# Side-chain swaps in a minibinder against a DUF721 protein

The target is a DUF721 domain-containing protein from Laceyella.

Target sequence: MAKYRFWIQKWIEQAHTPAAATWFGQAEWRVERQQIEVVFANPAVWQMARERELDSLIAKYYRRITGQEVPVRLTFRGERGTDHL

Starting binder sequence: RRRLRRIKRRFRRYLRRFLRQLFREYPELREEEEEIEQEGEEAIEESEEDLLELLKELEKKHPYDEDDEEELFEQMMTNVFRPLFRTFERIMQ

In silico complex, binder last:
Amino acid sequence: MAKYRFWIQKWIEQAHTPAAATWFGQAEWRVERQQIEVVFANPAVWQMARERELDSLIAKYYRRITGQEVPVRLTFRGERGTDHL
Amino acid sequence: RRRLRRIKRRFRRYLRRFLRQLFREYPELREEEEEIEQEGEEAIEESEEDLLELLKELEKKHPYDEDDEEELFEQMMTNVFRPLFRTFERIMQ
């Protein structure tokens, strides 16, 4: 599933911003049967991705590459008990 | 037609750069480099009718502009990336 990330990242870099490499470079991608989840460890990057509507962009380009529409979620996984805010 | 030739030329430059990055990320694809490059070129040529139809639809709404060029470019990305990704998946099983 990391393979979709490369193609989608490069598309977003071309169509929108080269900063996409930073957004995706430190996120964990999870692809389930009917959902893409992008998990961020950095809350600032997570918030920026939400503000830029990265979930909508990923869903658009996933559909264009695969022909399938799936929900995309942007989530944050902080460290337990000692979050770095 | 002139706009399509320009878009095709721009897309070929982009595709060459994209494939260089792809082969760097997935070196095992280099064994199939010629097949992948040929498939990309064939997909570019096969996209002409779709792009022409989209151009006609866009010109009905307004005079052609830079946003239209980007929409045509993204249509070509769709038409080319989809078959290339299928080939990528087949090779990488």
């Amino acid at each position: 599933m990391a393979k979709y990330r490369f193609w989608i990242q490069k598309w977003i870099e071309q169509a929108h911003t080269p900063a996409a490499a930073t957004w995706f470079g430190q996120a964990e991608w999870r692809v389930e049967r009917q959902q893409i989840e992008v998990v961020f460890a950095n809350p600032a990057v997570w918030q920026m991705a939400r503000e830029r509507e990265l979930d909508s962009l990923i869903a658009k380009y996933y559909r264009r590459i695969t022909g399938q529409e799936v929900p995309v979620r942007l989530t944050f996984r902080g460290e337990r008990g000692t979050d770095h805010l | 037609r002139r706009r399509l030739r320009r878009i095709k030329r721009r897309f070929r430059r982009y595709l060459r750069r994209f494939l260089r990055q792809l082969f760097r990320e997935y070196p095992e694809l280099r064994e199939e480099e010629e097949e992948i490059e040929q498939e990309g070129e064939e997909a570019i040529e096969e996209s002409e009718e779709d792009l022409l139809e989209l151009l006609k639809e866009l010109e009905k709404k307004h005079p052609y502009d830079e946003d239209d060029e980007e929409e045509l470019f993204e249509q070509m990305m769709t038409n080319v990336f989809r078959p290339l990704f299928r080939t990528f998946e087949r090779i990488m099983q």

All structures and outcomes described here are computed predictions, with no experimental measurement behind them.

## Round 1: F88Q

F88Q ranks higher than the starting design and becomes the incumbent. In the binder's third helix, F88 lies against target K3 and W7. Glutamine keeps the K3 contact and forms a hydrogen bond to W7, while binder Y26 also reaches K3. Tryptophan has a ring NH that can donate to an amide oxygen, so the gain may come from giving W7 a polar partner.

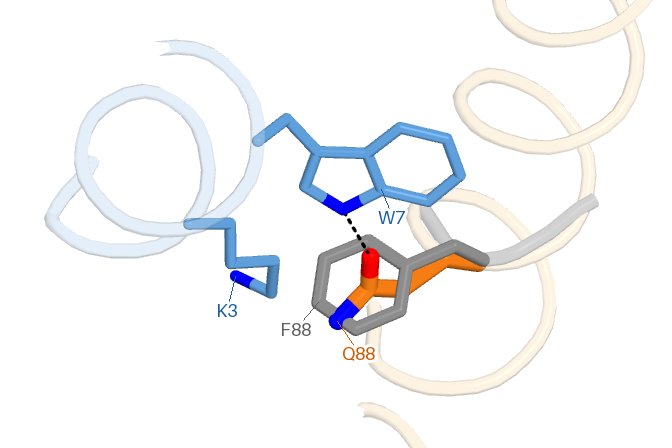
F88Q beside target K3 and W7, with the old side chain in gray, the new one in orange and target residues in blue. Here and below, any dashes link polar atoms that lie close in one sampled model; the text goes by what most predictions agree on, which may be fewer bonds.

## Round 2: L22K

With L22K, predicted binding is far weaker, and the incumbent stays. L22, in the first helix, rests on the aromatic rings of target F6 and W7. The lysine variant cannot be placed reliably on the target, plausibly because burying a charge against those rings is costly.

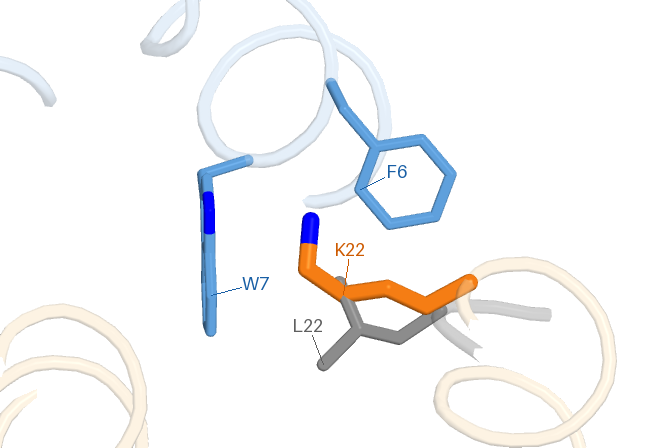
L22K with target F6 and W7.

## Round 3: E74D + T78A

E74D + T78A leaves the ranking about the same and is not kept. Both swaps lie in the third helix. The shorter acid at 74 preserves the salt bridge to target R64 but hydrogen-bonds to target W11 instead of Y61. Position 78 shifts its contact from R64 to W11, and binder R82 loses a hydrogen bond to the target's R63 backbone. Gains and losses may simply cancel.

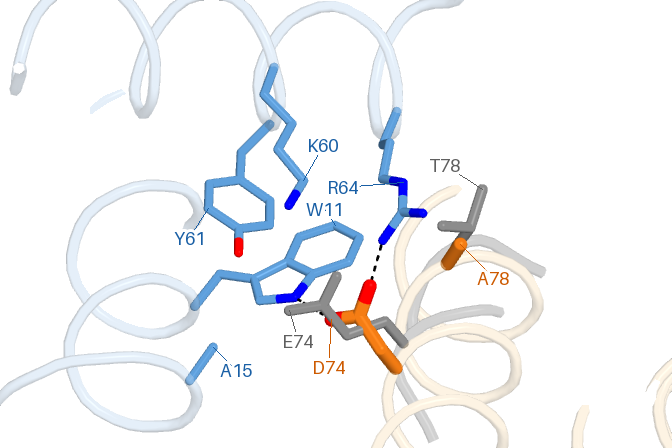
E74D + T78A with target W11, A15, K60, Y61 and R64.

## Round 4: R10E + R17A + L84A

R10E + R17A + L84A ranks far lower and is dropped. In the incumbent, both first-helix arginines only graze target Q14, whereas L84 in the third helix sits against target W7. No dependable complex emerges for the variant. Uncovering W7 is a reasonable suspect, although the simultaneous change in charge could also matter.

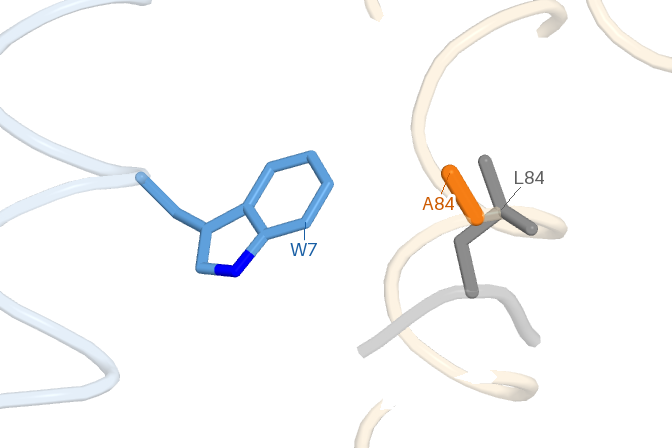
L84A next to target W7.

## Round 5: Y14W + E25M + Q88L

The combination Y14W + E25M + Q88L is expected to hurt greatly, so the incumbent stands. Before the swaps, binder Y14 contacts target Q14, E25 contacts target F6, and Q88 hydrogen-bonds to target W7. A leucine side chain cannot make that bond, but the variant's placement is too uncertain to show which change does the damage.

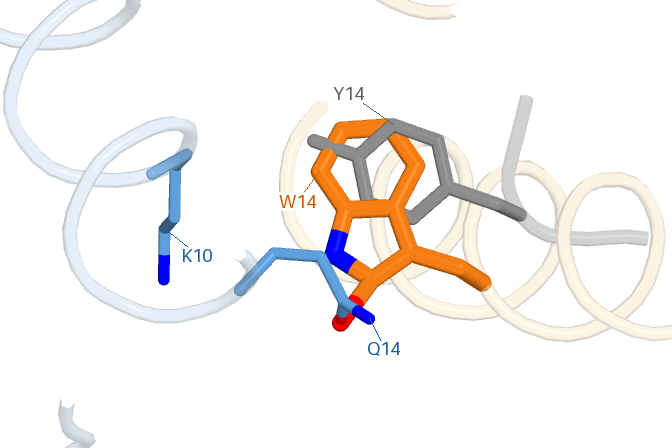
Y14W near target K10 and Q14.

## Round 6: Q21D + F85Y

Predicted binding is stronger with Q21D + F85Y, and both swaps are carried forward. In the first helix, Q21 hydrogen-bonds to target K10; aspartate lies against that lysine and forms a salt bridge. In the third helix, tyrosine retains the contacts of F85 with target K3, Y4, W7 and I65. The new charge pair is the more visible explanation, though neither swap is tested alone.

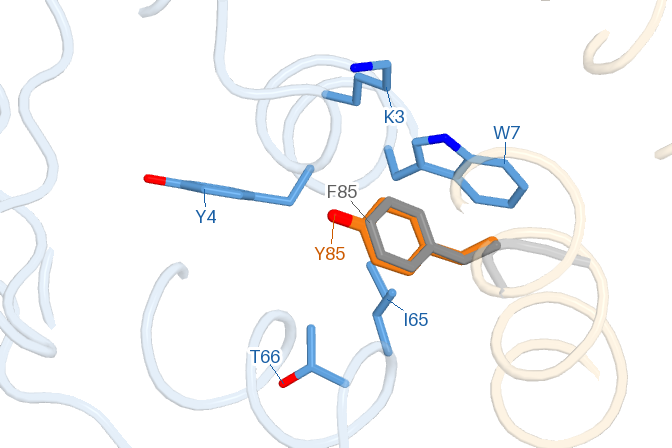
F85Y among target K3, Y4, W7, I65 and T66.

## Round 7: I36F

I36F ranks lower and is set aside. Position 36 belongs to the second helix and makes no lasting contact with the target as either residue. Even so, binder Y26, Y85 and Q88 all lose touch with target K3, while Q88 settles against target W7. The larger ring may disturb the arrangement of the binder's helices and so alter the interface indirectly.

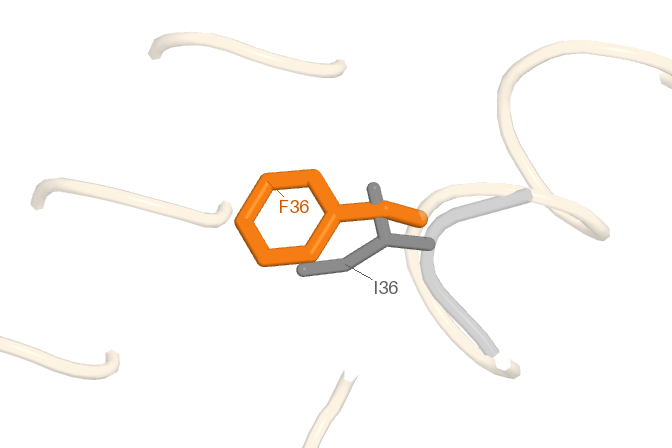
I36F, with no target residue near enough to be drawn.

## Round 8: L22F + M77T + T78A

L22F + M77T + T78A weakens predicted binding, leaving the incumbent in place. Phenylalanine at 22 still meets target F6 and W7, and threonine at 77, in the third helix, still meets target W11. A78 touches W11 as well as target R64. New salt bridges even link binder E25 to target R5 and binder E74 to target K60. The contacts do not explain the decline, although threonine may cover W11 less well than the longer methionine.

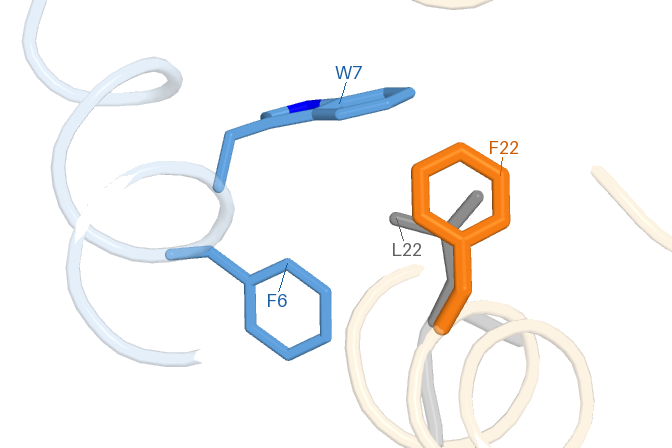
L22F against target F6 and W7.

## Round 9: F18V + T87R

F18V + T87R makes little difference to the ranking and is not adopted. Valine at 18, in the first helix, reaches target F6, W7 and K10 as phenylalanine does, and position 87 stays off the interface. Elsewhere, binder E25 trades its contact with F6 for a salt bridge to target R5, and binder E74 loses its hydrogen bond to target Y61, among other shifts. Position 18 appears not to need an aromatic ring.

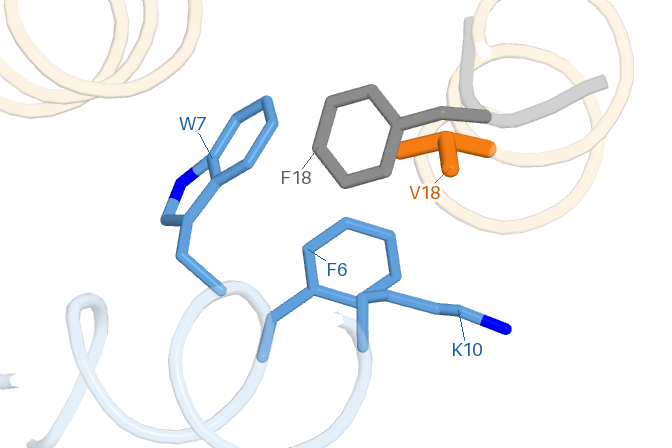
F18V with target F6, W7 and K10.

## Round 10: R10V + Y14A

After R10V + Y14A, the design ranks far lower and is discarded. Binder R10 only brushes target Q14 in the incumbent, while Y14 leans on it. The variant has no reliable bound arrangement. Removing the ring at 14 seems the likelier cause, but the paired swaps leave that unproven.

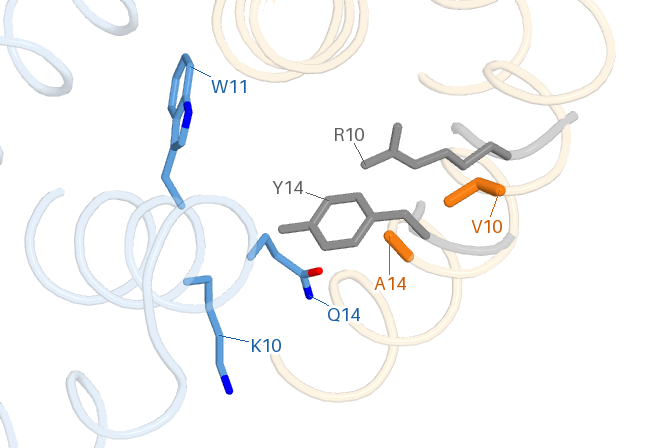
R10V + Y14A near target K10, W11 and Q14.

## Round 11: R1N + L22F + E74D

R1N + L22F + E74D is expected to help, and this design becomes the incumbent. Position 1, at the binder's tip, has no persistent target contact. F22 offers target F6 and W7 an aromatic surface in place of leucine. D74 again keeps the salt bridge to target R64 and moves its hydrogen bond from target Y61 to W11.

The gain comes despite lost contacts, including that of binder T78 with R64. L22F and E74D each appear earlier alongside T78A without a gain, which suggests that accompanying swaps can mask a useful one.

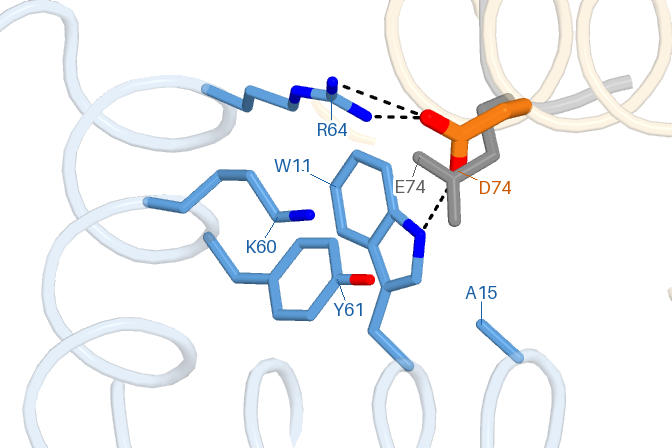
E74D with target W11, A15, K60, Y61 and R64.

## Round 12: M77T + T78A

Predicted binding is weaker with M77T + T78A, and neither swap is kept. Both new residues touch target W11, where M77 previously makes contact and T78 hardly does. Smaller side chains probably enclose the ring less fully. The result also suggests that this pair, rather than L22F, accounts for the decline in round 8.

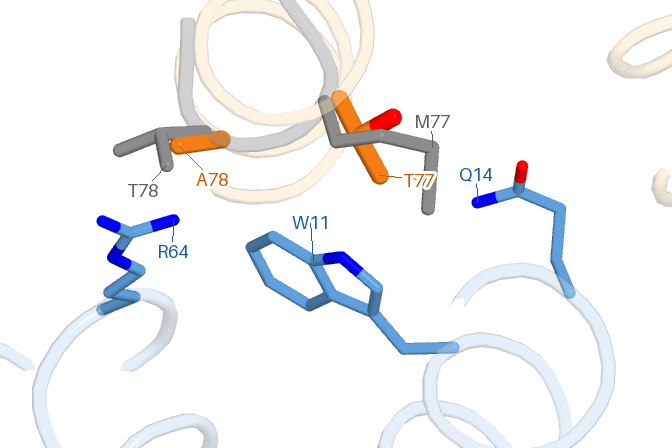
M77T + T78A beside target W11, Q14 and R64.

## Round 13: Y14F + F18V + Q75E

Y14F + F18V + Q75E ranks higher and takes over as the incumbent. Binder F14 holds the contact with target Q14 without a hydroxyl, V18 keeps target F6, W7 and K10, and position 75 has no stable target partner.

Around them, binder D21 gains contact with target F6, F81 with target K10, and R82 with target I65, while binder E25 and Y26 leave F6. A smaller residue at 18 may let the surfaces settle differently, but F18V brings no net gain with T87R in round 9 and cannot take sole credit.

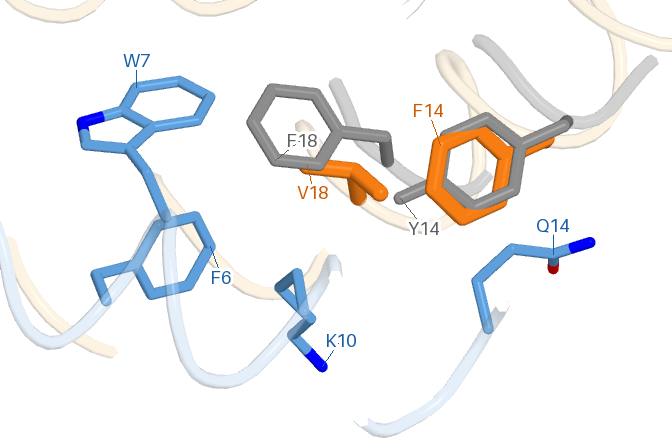
Y14F + F18V with target F6, W7, K10 and Q14.

## Round 14: F81V + Y85M

F81V + Y85M is expected to hurt severely and is rejected. In the third helix, F81 spans target W7, K10 and W11, whereas valine reaches W7 and I65. Methionine at 85 retains most of tyrosine's partners but loses target T66. The salt bridge from binder D74 to target R64 also disappears. Broad, rigid rings seem to fit this aromatic patch better than short or flexible chains.

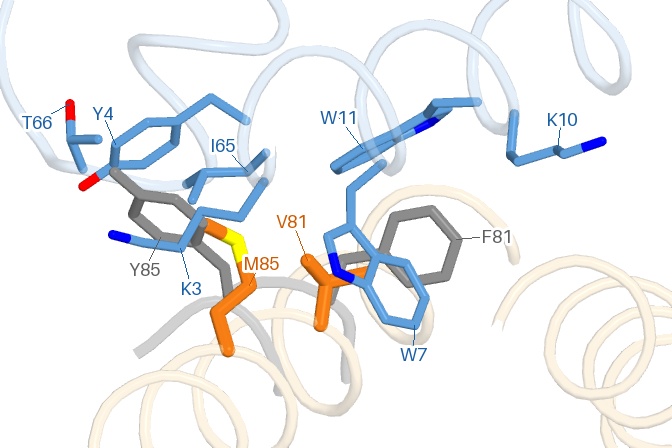
F81V + Y85M among target K3, Y4, W7, K10, W11, I65 and T66.

## Round 15: E25R + D74I + Q88L

With E25R + D74I + Q88L, the design ranks far lower, and the incumbent holds. Arginine at 25 forfeits the salt bridge to target R5, a residue of like charge. Isoleucine at 74 touches target A15 but gives up the bonds to target W11 and R64. Leucine at 88 lies against target W7 without a hydrogen bond and leaves target K3. The added nonpolar contacts apparently cannot replace these polar pairings.

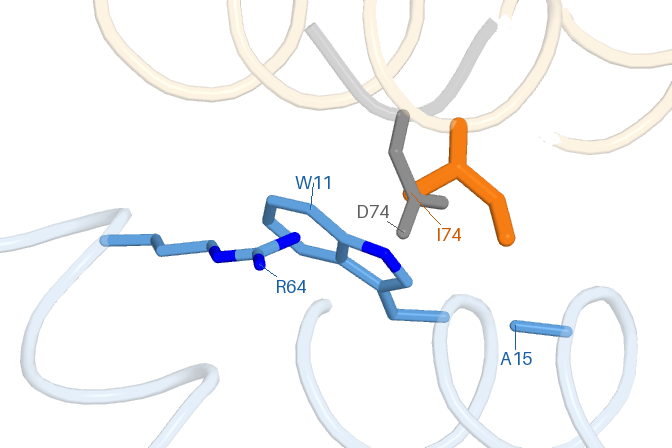
D74I near target W11, A15 and R64.

## Round 16: R10M + F14W + M77E

R10M + F14W + M77E makes predicted binding much weaker and goes no further. Binder M10 finds no consistent partner, and W14 keeps the contact with target Q14. E77 stays against target W11 and even hydrogen-bonds to it, so the contacts alone do not explain the loss. One possibility is that stripping water from a carboxylate at this site costs more than the bond returns.

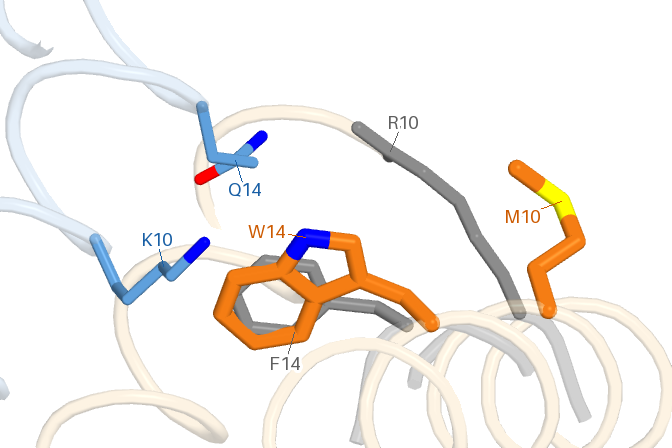
R10M + F14W beside target K10 and Q14.

## Round 17: L19F + F22L + M77A

L19F + F22L + M77A ranks lower and is not retained. Position 19, in the first helix, loses its marginal contact with target W7. L22 still meets target F6 and W7, and A77 still meets target W11, but both offer less surface, which may explain the decline. Despite some new contacts elsewhere, binder D74 loses its salt bridge to target R64, and binder F81 parts from target K10.

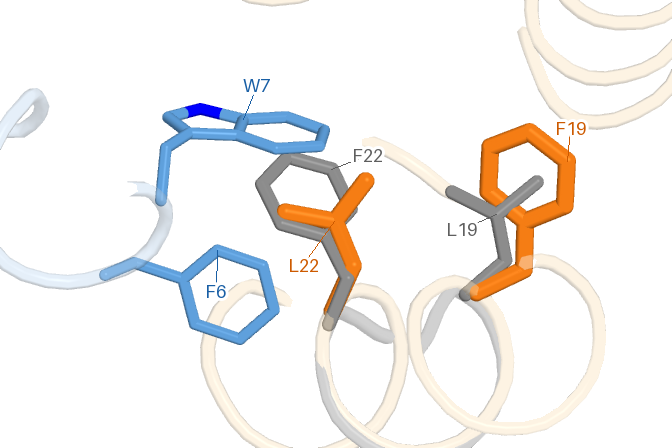
L19F + F22L with target F6 and W7.

## The final design

The best design is the incumbent from round 13, which carries R1N + Y14F + F18V + Q21D + L22F + E74D + Q75E + F85Y + F88Q. It ranks far higher than the start, and its interface is predicted with confidence.

Final binder sequence: NRRLRRIKRRFRRFLRRVLRDFFREYPELREEEEEIEQEGEEAIEESEEDLLELLKELEKKHPYDEDDEEELFDEMMTNVFRPLYRTQERIMQ

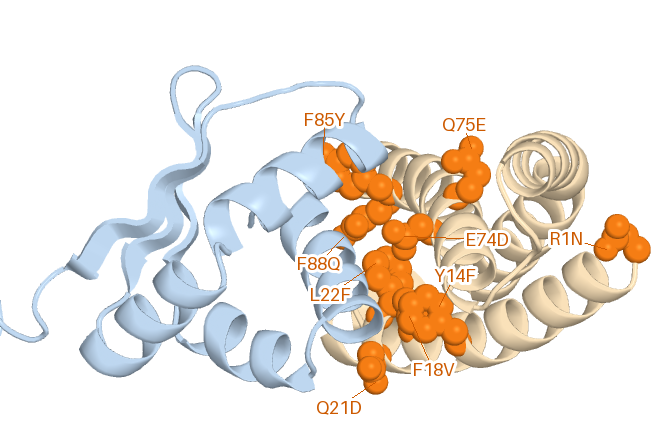
The final complex, with the target in pale blue, the binder in pale orange and side chains that differ from the start as orange spheres.

## What this target wants from a binder

The predictions favor nonpolar cover for target F6, W7 and W11, supplied by the binder's first and third helices. Binder F81 and Y85 provide broad rings, with F22, M77 and L84 alongside. Position 18 accepts valine or phenylalanine, and phenylalanine or tyrosine at 14 suits target Q14.

Around this core, the models favor specific polar partners: acids at binder 21, 25 and 74 for target K10, R5 and R64, respectively, and hydrogen bonds from binder D74 to target W11 and from binder Q88 to target W7. Of the retained swaps, only F88Q shows its predicted benefit in isolation.

Single swaps argue against lysine at 22 and phenylalanine at 36. With less certain attribution, grouped swaps argue against shrinking or charging 77, removing the rings at 14, 81 and 85, enlarging 14 to tryptophan, trimming 84, and replacing the polar residues at 74 and 88 with hydrocarbon side chains.